# Fitting a helical minibinder to a GSKIP domain

How can two helices cover a surface that mixes oily side chains, charged groups and exposed backbone? This site on a GSKIP domain-containing protein from Mucorales spans strands, loops and a short helix. A binder must fit that uneven shape and compensate for the water it strips from polar groups.

Target sequence: MRFGSLSAELDTITKEFDYGIVPGSATVFVRDEVNGIGRLDLTLLEGVMIIIEVTDQGYKVTSCSPLCNVDPALSTAHKVQSHLEQPFESMENLLMTVSPMFRDRFQQALFDKLQSVQQSEQQKSLQPQQQDTTSHSFDDWIN

Starting binder, 75 residues: SKKLKKLRKKVEQMRKQFKENVDKLAERIMEEYNQEGYKEEAEERAKQEKENAEKYLQEIMDYIDELEAEEAAQQ

Structure prediction before any mutation:
């Protein structure tokens, strides 16, 4: 029995990517350690609900449900649908491929971490810094 | 501004269509489970996701309200 790896990874996913999806939407509903299958659902910022299956083969979308039939939900749903059942190597690769709004949030988070690392390297400081978890930028929608 | 009015209309359309489609979302979750024993759990998950999506859409509307109020106060 594989213990801790799949379940811990699923728990990490629900927390790690909250900044780039509809907050609180990532929910694990299958933890099948016997067969090595995890499943979670989440809602992309563009308004597309997806189900992701996590296995040793990678991360793949098995269901795509747009909340409405206008952009940005419509175009993002088409992108997700073109990749249905195709496994990705990581959650980052999956989300960056299908969700332009996630890609923007990821790049901002990476930029913030690079600035923090530069300051830490100069001062030799080992200080964990948490991203602002309450920041909801809705400027993505205005443009 | 007219950009904010267009955005409000788009978000209101999303909310209306989402409310019309919530039962289909629950059905899709059930189909992905492909098991009879998970029907109630899938319906609860779809309900939770509906609540999260509605909250998100409302937060966008509140942000638009704030920007419109700032525009009016600027006059």
């Amino acid at each position: 029995m594989r213990f801790g790896s799949l379940s811990a990874e699923l728990d990490t996913i629900t927390k790690e990517f909250d900044y780039g999806i509809v907050p609180g939407s990532a929910t694990v509903f299958v933890r099948d350690e016997v067969n090595g299958i995890g499943r979670l659902d989440l809602t992309l910022l563009e308004g597309v609900m997806i189900i992701i299956e996590v296995t040793d083969q990678g991360y793949k979308v098995t269901s795509c449900s747009p909340l409405c039939n206008v952009d940005p939900a419509l175009s993002t749903a088409h992108k997700v649908q073109s990749h249905l059942e195709q496994p990705f190597e990581s959650m980052e690769n999956l989300l960056m491929t299908v969700s332009p709004m996630f890609r923007d949030r990821f790049q901002q988070a990476l930029f913030d971490k690079l600035q923090s690392v530069q300051q830490s390297e100069q001062q030799k400081s080992l200080q964990p810094q948490q991203q602002d978890t309450t920041s909801h930028s809705f400027d993505d929608w205005i443009n | 501004s007219k950009k904010l009015k267009k955005l409000r209309k788009k978000v209101e359309q999303m909310r209306k269509q989402f409310k019309e489609n919530v039962d289909k979302l629950a059905e899709r979750i059930m189909e992905e489970y492909n098991q009879e024993g998970y029907k109630e759990e899938a319906e609860e998950r779809a309900k939770q996701e509906k609540e999260n999506a509605e909250k998100y859409l409302q937060e966008i509307m509140d942000y638009i309200d704030e920007l419109e109020a700032e525009e009016a106060a600027q006059q």

None of these binders has been made or assayed; all structures and binding effects are predictions. Each mutant is built from and compared with the parent, the best design so far.

## The target's Leu67 loop and Trp141 helix

What does Gln17→Glu + Arg45→Lys do to the starting binder? Predicted binding is greatly reduced. In the parent, Gln17 lies against target Cys68 and hydrogen-bonds to the Asn69 backbone, while binder Arg45 rests on target Thr27. The mutant cannot be placed reliably on the target, and neither substitution can be singled out.

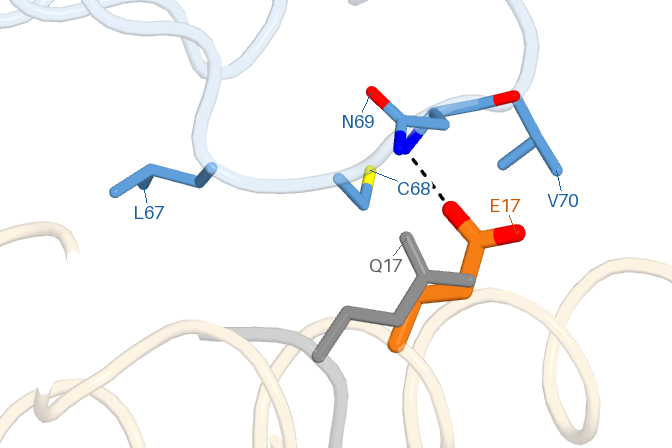
Gln17→Glu beside target Leu67, Cys68, Asn69 and Val70, with the old side chain gray, the new one orange and target residues blue. These views use one predicted model apiece and draw its polar contacts as dashes; some don't hold up in repeat predictions, and the text doesn't count them.

How does Phe18→Ala, in the binder's first helix, fare? It scores far below the parent. Phe18 meets target Leu67 through packing and a backbone hydrogen bond, and with alanine no dependable binding position emerges. In this background, the ring probably supplies needed nonpolar bulk.

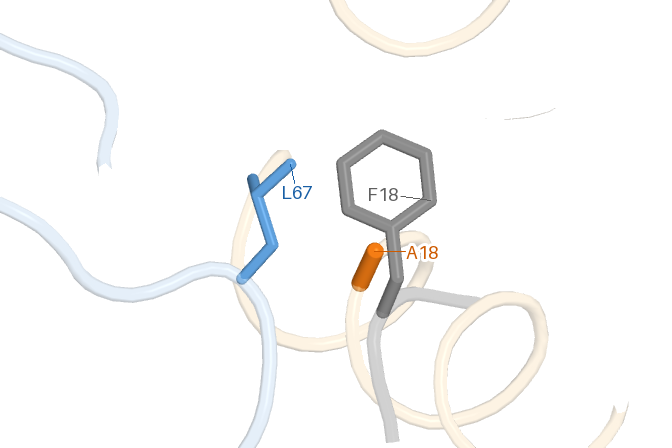
Phe18→Ala beside target Leu67.

What about Ala53→Leu, in the second helix? Predicted binding is improved, and this mutant becomes the parent. Alanine only grazes target Leu67, whereas leucine settles against it, plausibly filling a hydrophobic gap. Binder Arg45 also gains a hydrogen bond to the backbone of target Ser25.

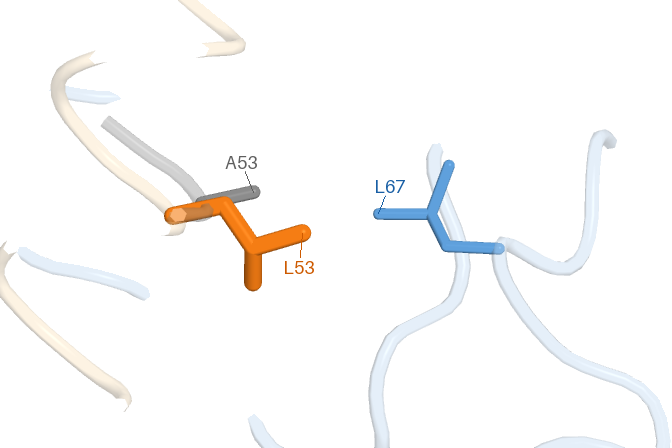
Ala53→Leu beside target Leu67.

What follows from Tyr56→Ile, one turn along? It is expected to hurt badly. Tyr56 sits among target Val22, Leu45, Phe138 and Trp141, hydrogen-bonding to Trp141 and the Leu45 backbone. Isoleucine offers neither a broad ring nor a hydroxyl, which may explain why the modelled complex becomes uncertain.

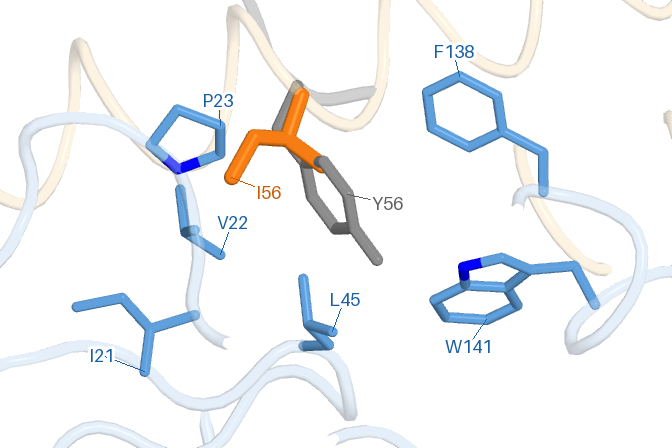
Tyr56→Ile, overlaid on the parent's pose, near target Val22, Leu45, Phe138 and Trp141.

Where does Tyr38→Glu + Ile60→Ser rank? It scores below the parent. Binder position 38 has no lasting target contact with either side chain. Ile60 lies against target Phe138 and Trp141, and small, polar serine loses both. That loss is the likelier cause, though the pair does not isolate it.

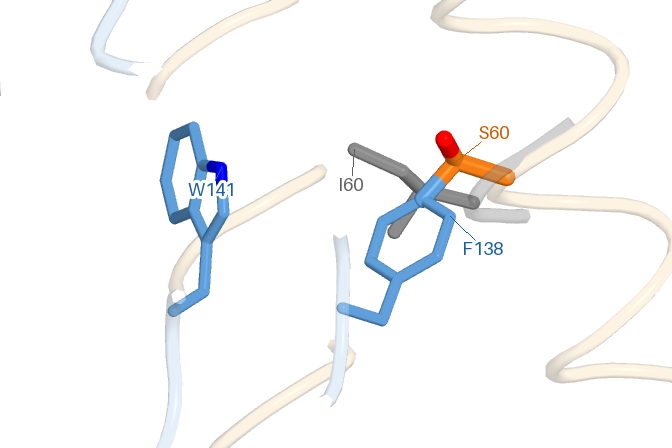
Ile60→Ser near target Phe138 and Trp141.

How does the binder respond to Lys3→Glu + Tyr56→Phe? Predicted binding is sharply reduced, with no trustworthy placement. The parent's Lys3 touches target Ile142, and phenylalanine lacks the hydroxyl that lets Tyr56 bond to target Leu45 and Trp141. Either change could be responsible.

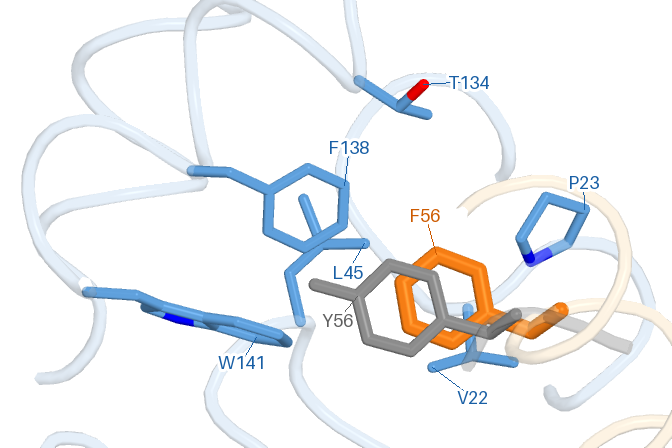
Tyr56→Phe among target Val22, Pro23, Leu45, Phe138 and Trp141.

## Where the strands meet the loops

What happens with Phe18→Ala + Leu25→Met? This mutant scores far above the parent, and both substitutions are carried forward. Binder position 25 keeps target Met49 and trades Leu67 for Ile51, while binder Ala18 still touches target Leu67. Binder Val11 also gains contact with target Trp141.

Phe18→Ala alone is strongly disfavored in the starting design, so context matters. Flexible Met25, the inherited Leu53 or both may let the helices settle around the smaller residue.

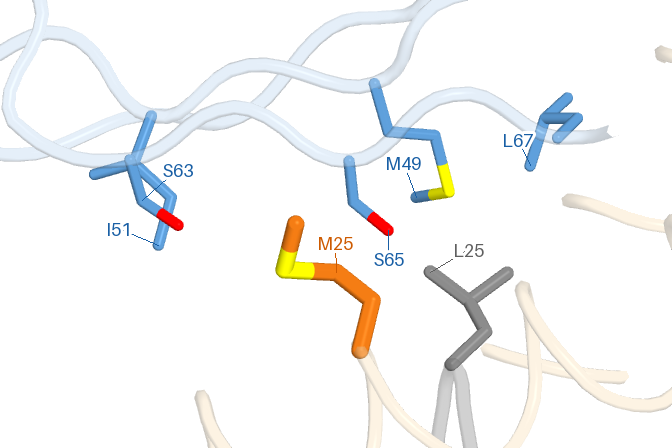
Leu25→Met near target Met49, Ile51, Ser63, Ser65 and Leu67.

What does Lys10→Gln + Tyr56→Phe do in this parent? It is expected to hurt considerably. Binder position 10 moves its hydrogen bond from the backbone of target Trp141 to that of Asp71. Binder Phe56 stays in the pocket but loses both of tyrosine's hydrogen bonds. The two Phe56 mutants suggest that the hydroxyl matters, although each carries another substitution.

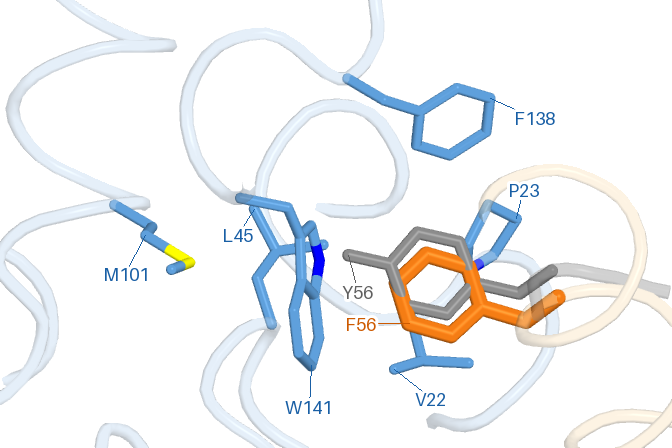
Tyr56→Phe among target Val22, Leu45, Met101, Phe138 and Trp141.

And Leu7→Pro + Gln17→Glu? Predicted binding is improved, making this the new parent. Binder position 7 moves from target Trp141 to Ile142. Binder Glu17 keeps target Cys68 but loses the bond to the Asn69 backbone, and binder Val22 now reaches target Leu67. Proline usually strains a helix, and these contacts do not clearly explain the gain.

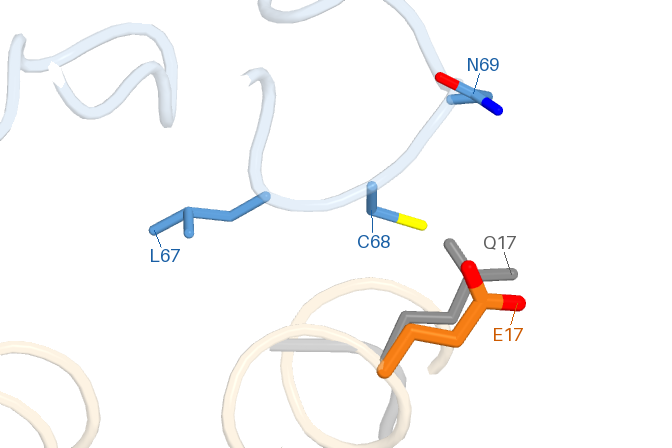
Gln17→Glu beside target Leu67, Cys68 and Asn69.

## The face of the target's sheet

How does Val22→Ser + Glu49→Ile compare? It scores far below the parent. Serine gives up the binder's contact from position 22 to target Leu67. Isoleucine removes a negative charge near target Asp41 but only skims the surface, and the binder shifts. Lost hydrophobic packing may outweigh any relief from repulsion.

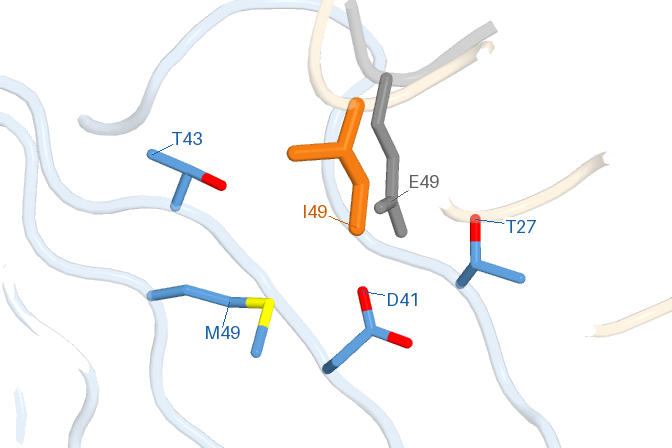
Glu49→Ile near target Thr27, Asp41, Thr43 and Met49.

What comes of Glu49→Arg + Leu53→Asp? Predicted binding is reduced. Arginine replaces repulsion with a salt bridge to target Asp41, while aspartate leaves target Leu67 and hydrogen-bonds to Thr43. The binder moves, and its Lys10 and Val11 lose contacts with target Trp141. A charge at position 53 may cost more than the salt bridge returns.

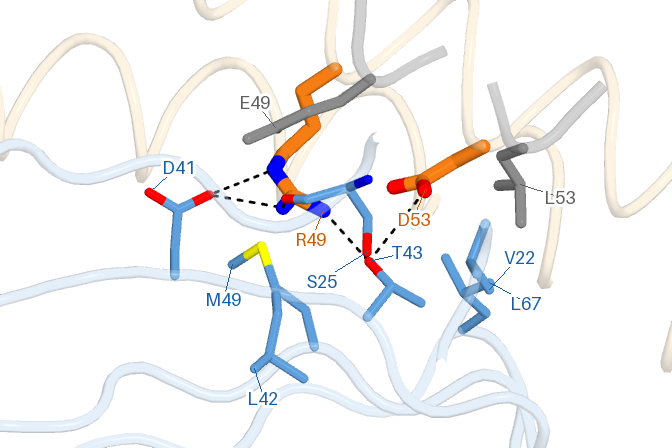
Glu49→Arg + Leu53→Asp near target Ser25, Asp41, Thr43 and Leu67.

What is the effect of Leu4→Met + Arg28→Trp? The pair is expected to hurt. Methionine reaches target Ile142 more fully than leucine. Tryptophan retains arginine's hydrogen bond to target Ser63 and spreads over Met49, Ile51 and their neighbors. However, binder Met14 and Ala18 lose target Leu67, so coverage of the sheet may come at the loop's expense.

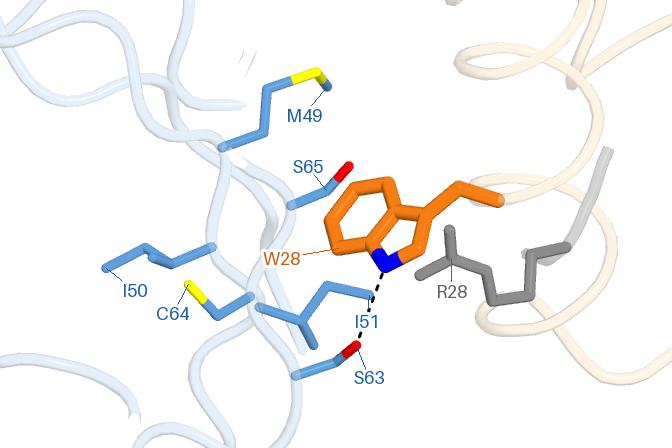
Arg28→Trp near target Met49, Ile50, Ile51, Ser63, Cys64 and Ser65.

How does Glu17→Val + Tyr33→Ser fare? Predicted binding is essentially unchanged, and the parent stays. Valine touches target Cys68 as glutamate does. Serine gives up most of tyrosine's contact with target Phe29, Val30 and Arg39, suggesting that this patch contributes little, unless the substitutions offset each other.

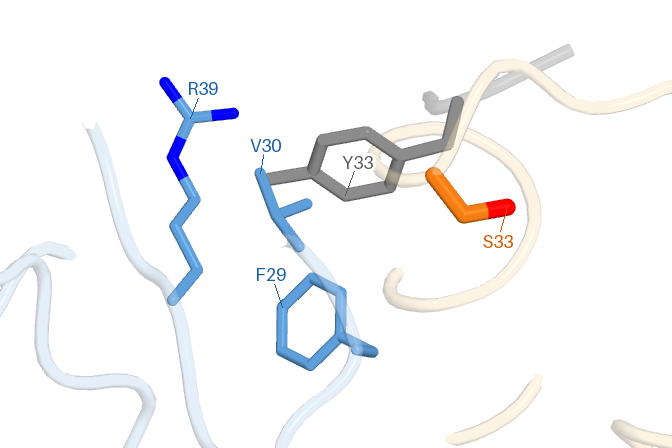
Tyr33→Ser near target Phe29, Val30 and Arg39.

## The flanks of the interface

Where does Glu17→Tyr + Tyr38→Phe land? It scores far below the parent. Binder Tyr17 keeps target Cys68 and adds Asn69, while binder position 38 still has no steady partner. Binder Lys10 loses its bond to target Trp141, and binder Met14 leaves target Leu67. The bulky ring may unsettle the first helix.

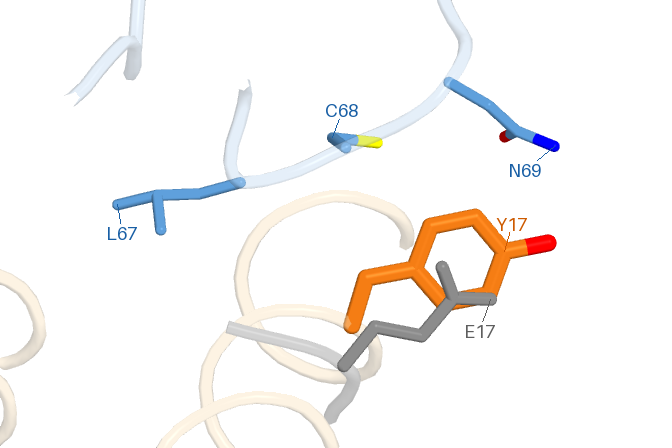
Glu17→Tyr beside target Leu67, Cys68 and Asn69.

What does Ile64→Ser do on its own? Predicted binding is greatly reduced. Binder Ile64 rests on target Ile142, and with serine no reliable complex is found. Isoleucine probably seals this hydrophobic edge and may also support the binder's own fold.

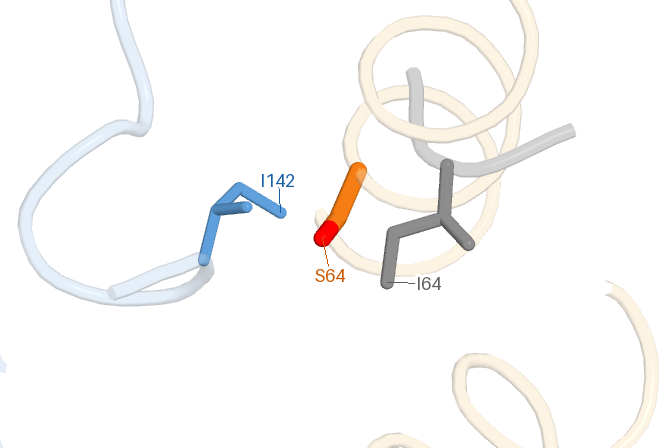
Ile64→Ser, overlaid on the parent's pose, near target Ile142.

What about Leu4→Lys + Glu17→Thr? This pair is expected to hurt substantially. Lysine loses leucine's faint contact with target Ile142. Threonine moves from target Cys68 to Leu67, bonding to its backbone. Meanwhile, binder Val11 and Val22 lose target Trp141 and Leu67, respectively, losses that the new hydrogen bond may not repay.

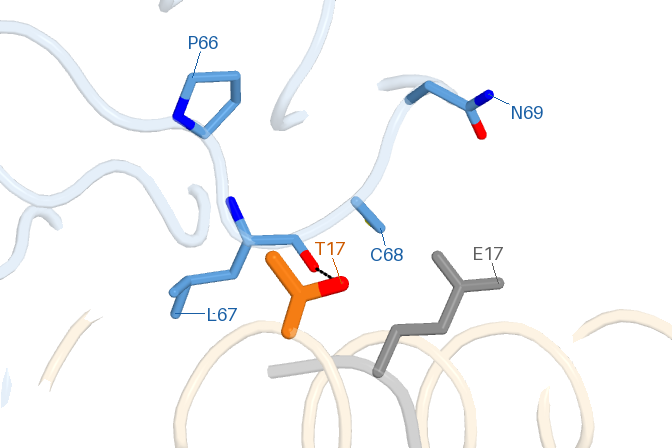
Glu17→Thr beside target Pro66, Leu67, Cys68 and Asn69.

How does Lys10→Ile + Ile60→Met compare? It scores far below the parent. Binder Ile10 touches target Trp141 but cannot reproduce lysine's hydrogen bonds to the Asp71 and Trp141 backbones. Binder Met60 preserves contact with target Phe138 and Trp141. The missing bonds are a plausible cause, though methionine's shape may also matter.

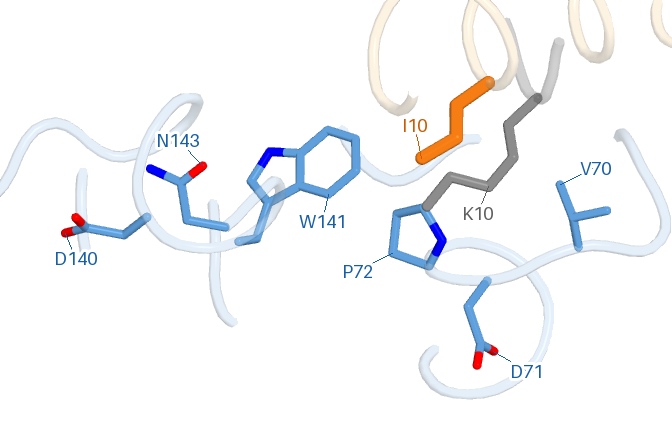
Lys10→Ile near target Val70, Asp71, Asp140 and Trp141.

What follows from Tyr33→Gln + Ile60→Trp? Predicted binding is reduced. Glutamine swaps tyrosine's packing for a hydrogen bond to the backbone of target Phe29. Tryptophan keeps target Phe138 and Trp141 and adds Ser137, but binder Tyr56 loses target Phe138. The larger ring may crowd its neighbor.

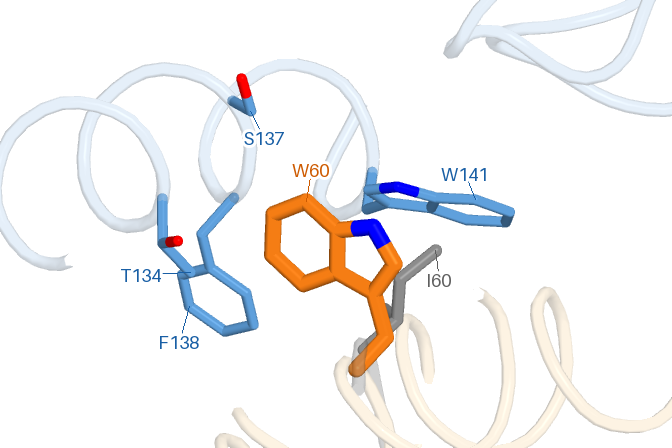
Ile60→Trp near target Thr134, Ser137, Phe138 and Trp141.

What happens with Ile29→Trp + Glu59→Tyr? It is expected to hurt greatly. Binder Ile29 fits against target Phe29, Asp41 and Ile51, whereas tryptophan finds no steady contact. Binder position 59 goes from grazing target Phe138 to meeting Pro23, Leu45 and Arg105. The binder shifts, perhaps because tryptophan is too large for isoleucine's space.

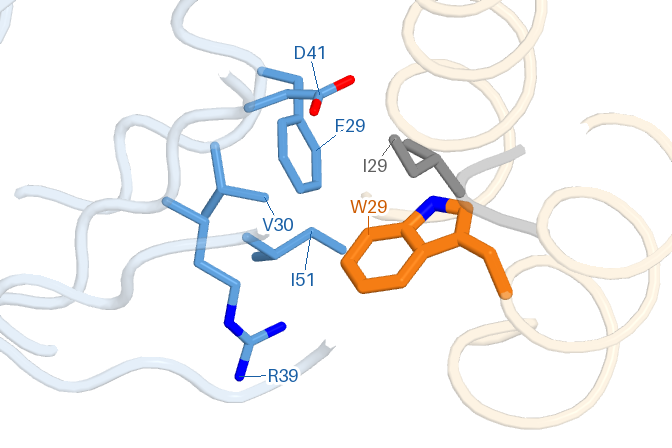
Ile29→Trp near target Phe29, Val30, Arg39, Asp41 and Ile51.

## The interface as a whole

The best design carries Leu7→Pro + Gln17→Glu + Phe18→Ala + Leu25→Met + Ala53→Leu. It scores far above the start, and its interface is predicted with confidence.

Final binder: SKKLKKPRKKVEQMRKEAKENVDKMAERIMEEYNQEGYKEEAEERAKQEKENLEKYLQEIMDYIDELEAEEAAQQ

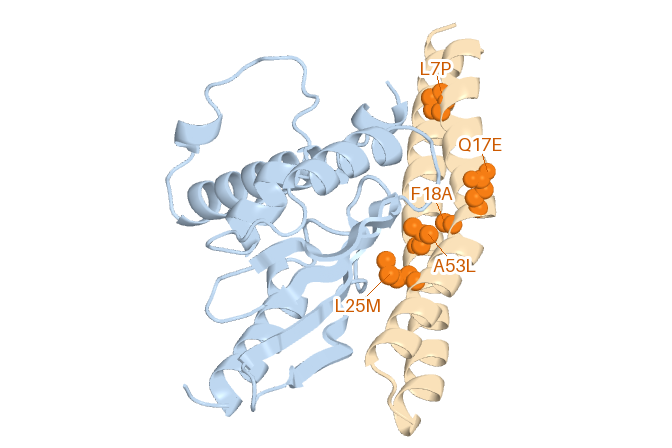
The final complex, with the target pale blue, the binder pale orange and side chains that differ from the start as orange spheres.

The predictions favor fitted nonpolar side chains on three patches. Binder Met14, Ala18, Val22 and Leu53 surround target Leu67. Binder Met25 and Ile29 cover the sheet around target Ile51. Binder Val11, Ile60, Tyr63 and Ile64 meet the target helix region bearing Phe138, Trp141 and Ile142. Single substitutions give the clearest support to Leu53 and Ile64, along with neighboring Tyr56.

They also favor polar groups that reach the target's backbone, notably the hydroxyl of binder Tyr56 and the amine of binder Lys10, though that evidence comes from paired substitutions. Binder position 33 appears more forgiving.

On these predictions, avoid small polar or charged residues at binder positions 22, 53, 60 and 64, and be wary of large rings at 17, 28, 29 and 60. A new contact appears to be worth little if it loosens the packing around target Leu67 or Trp141.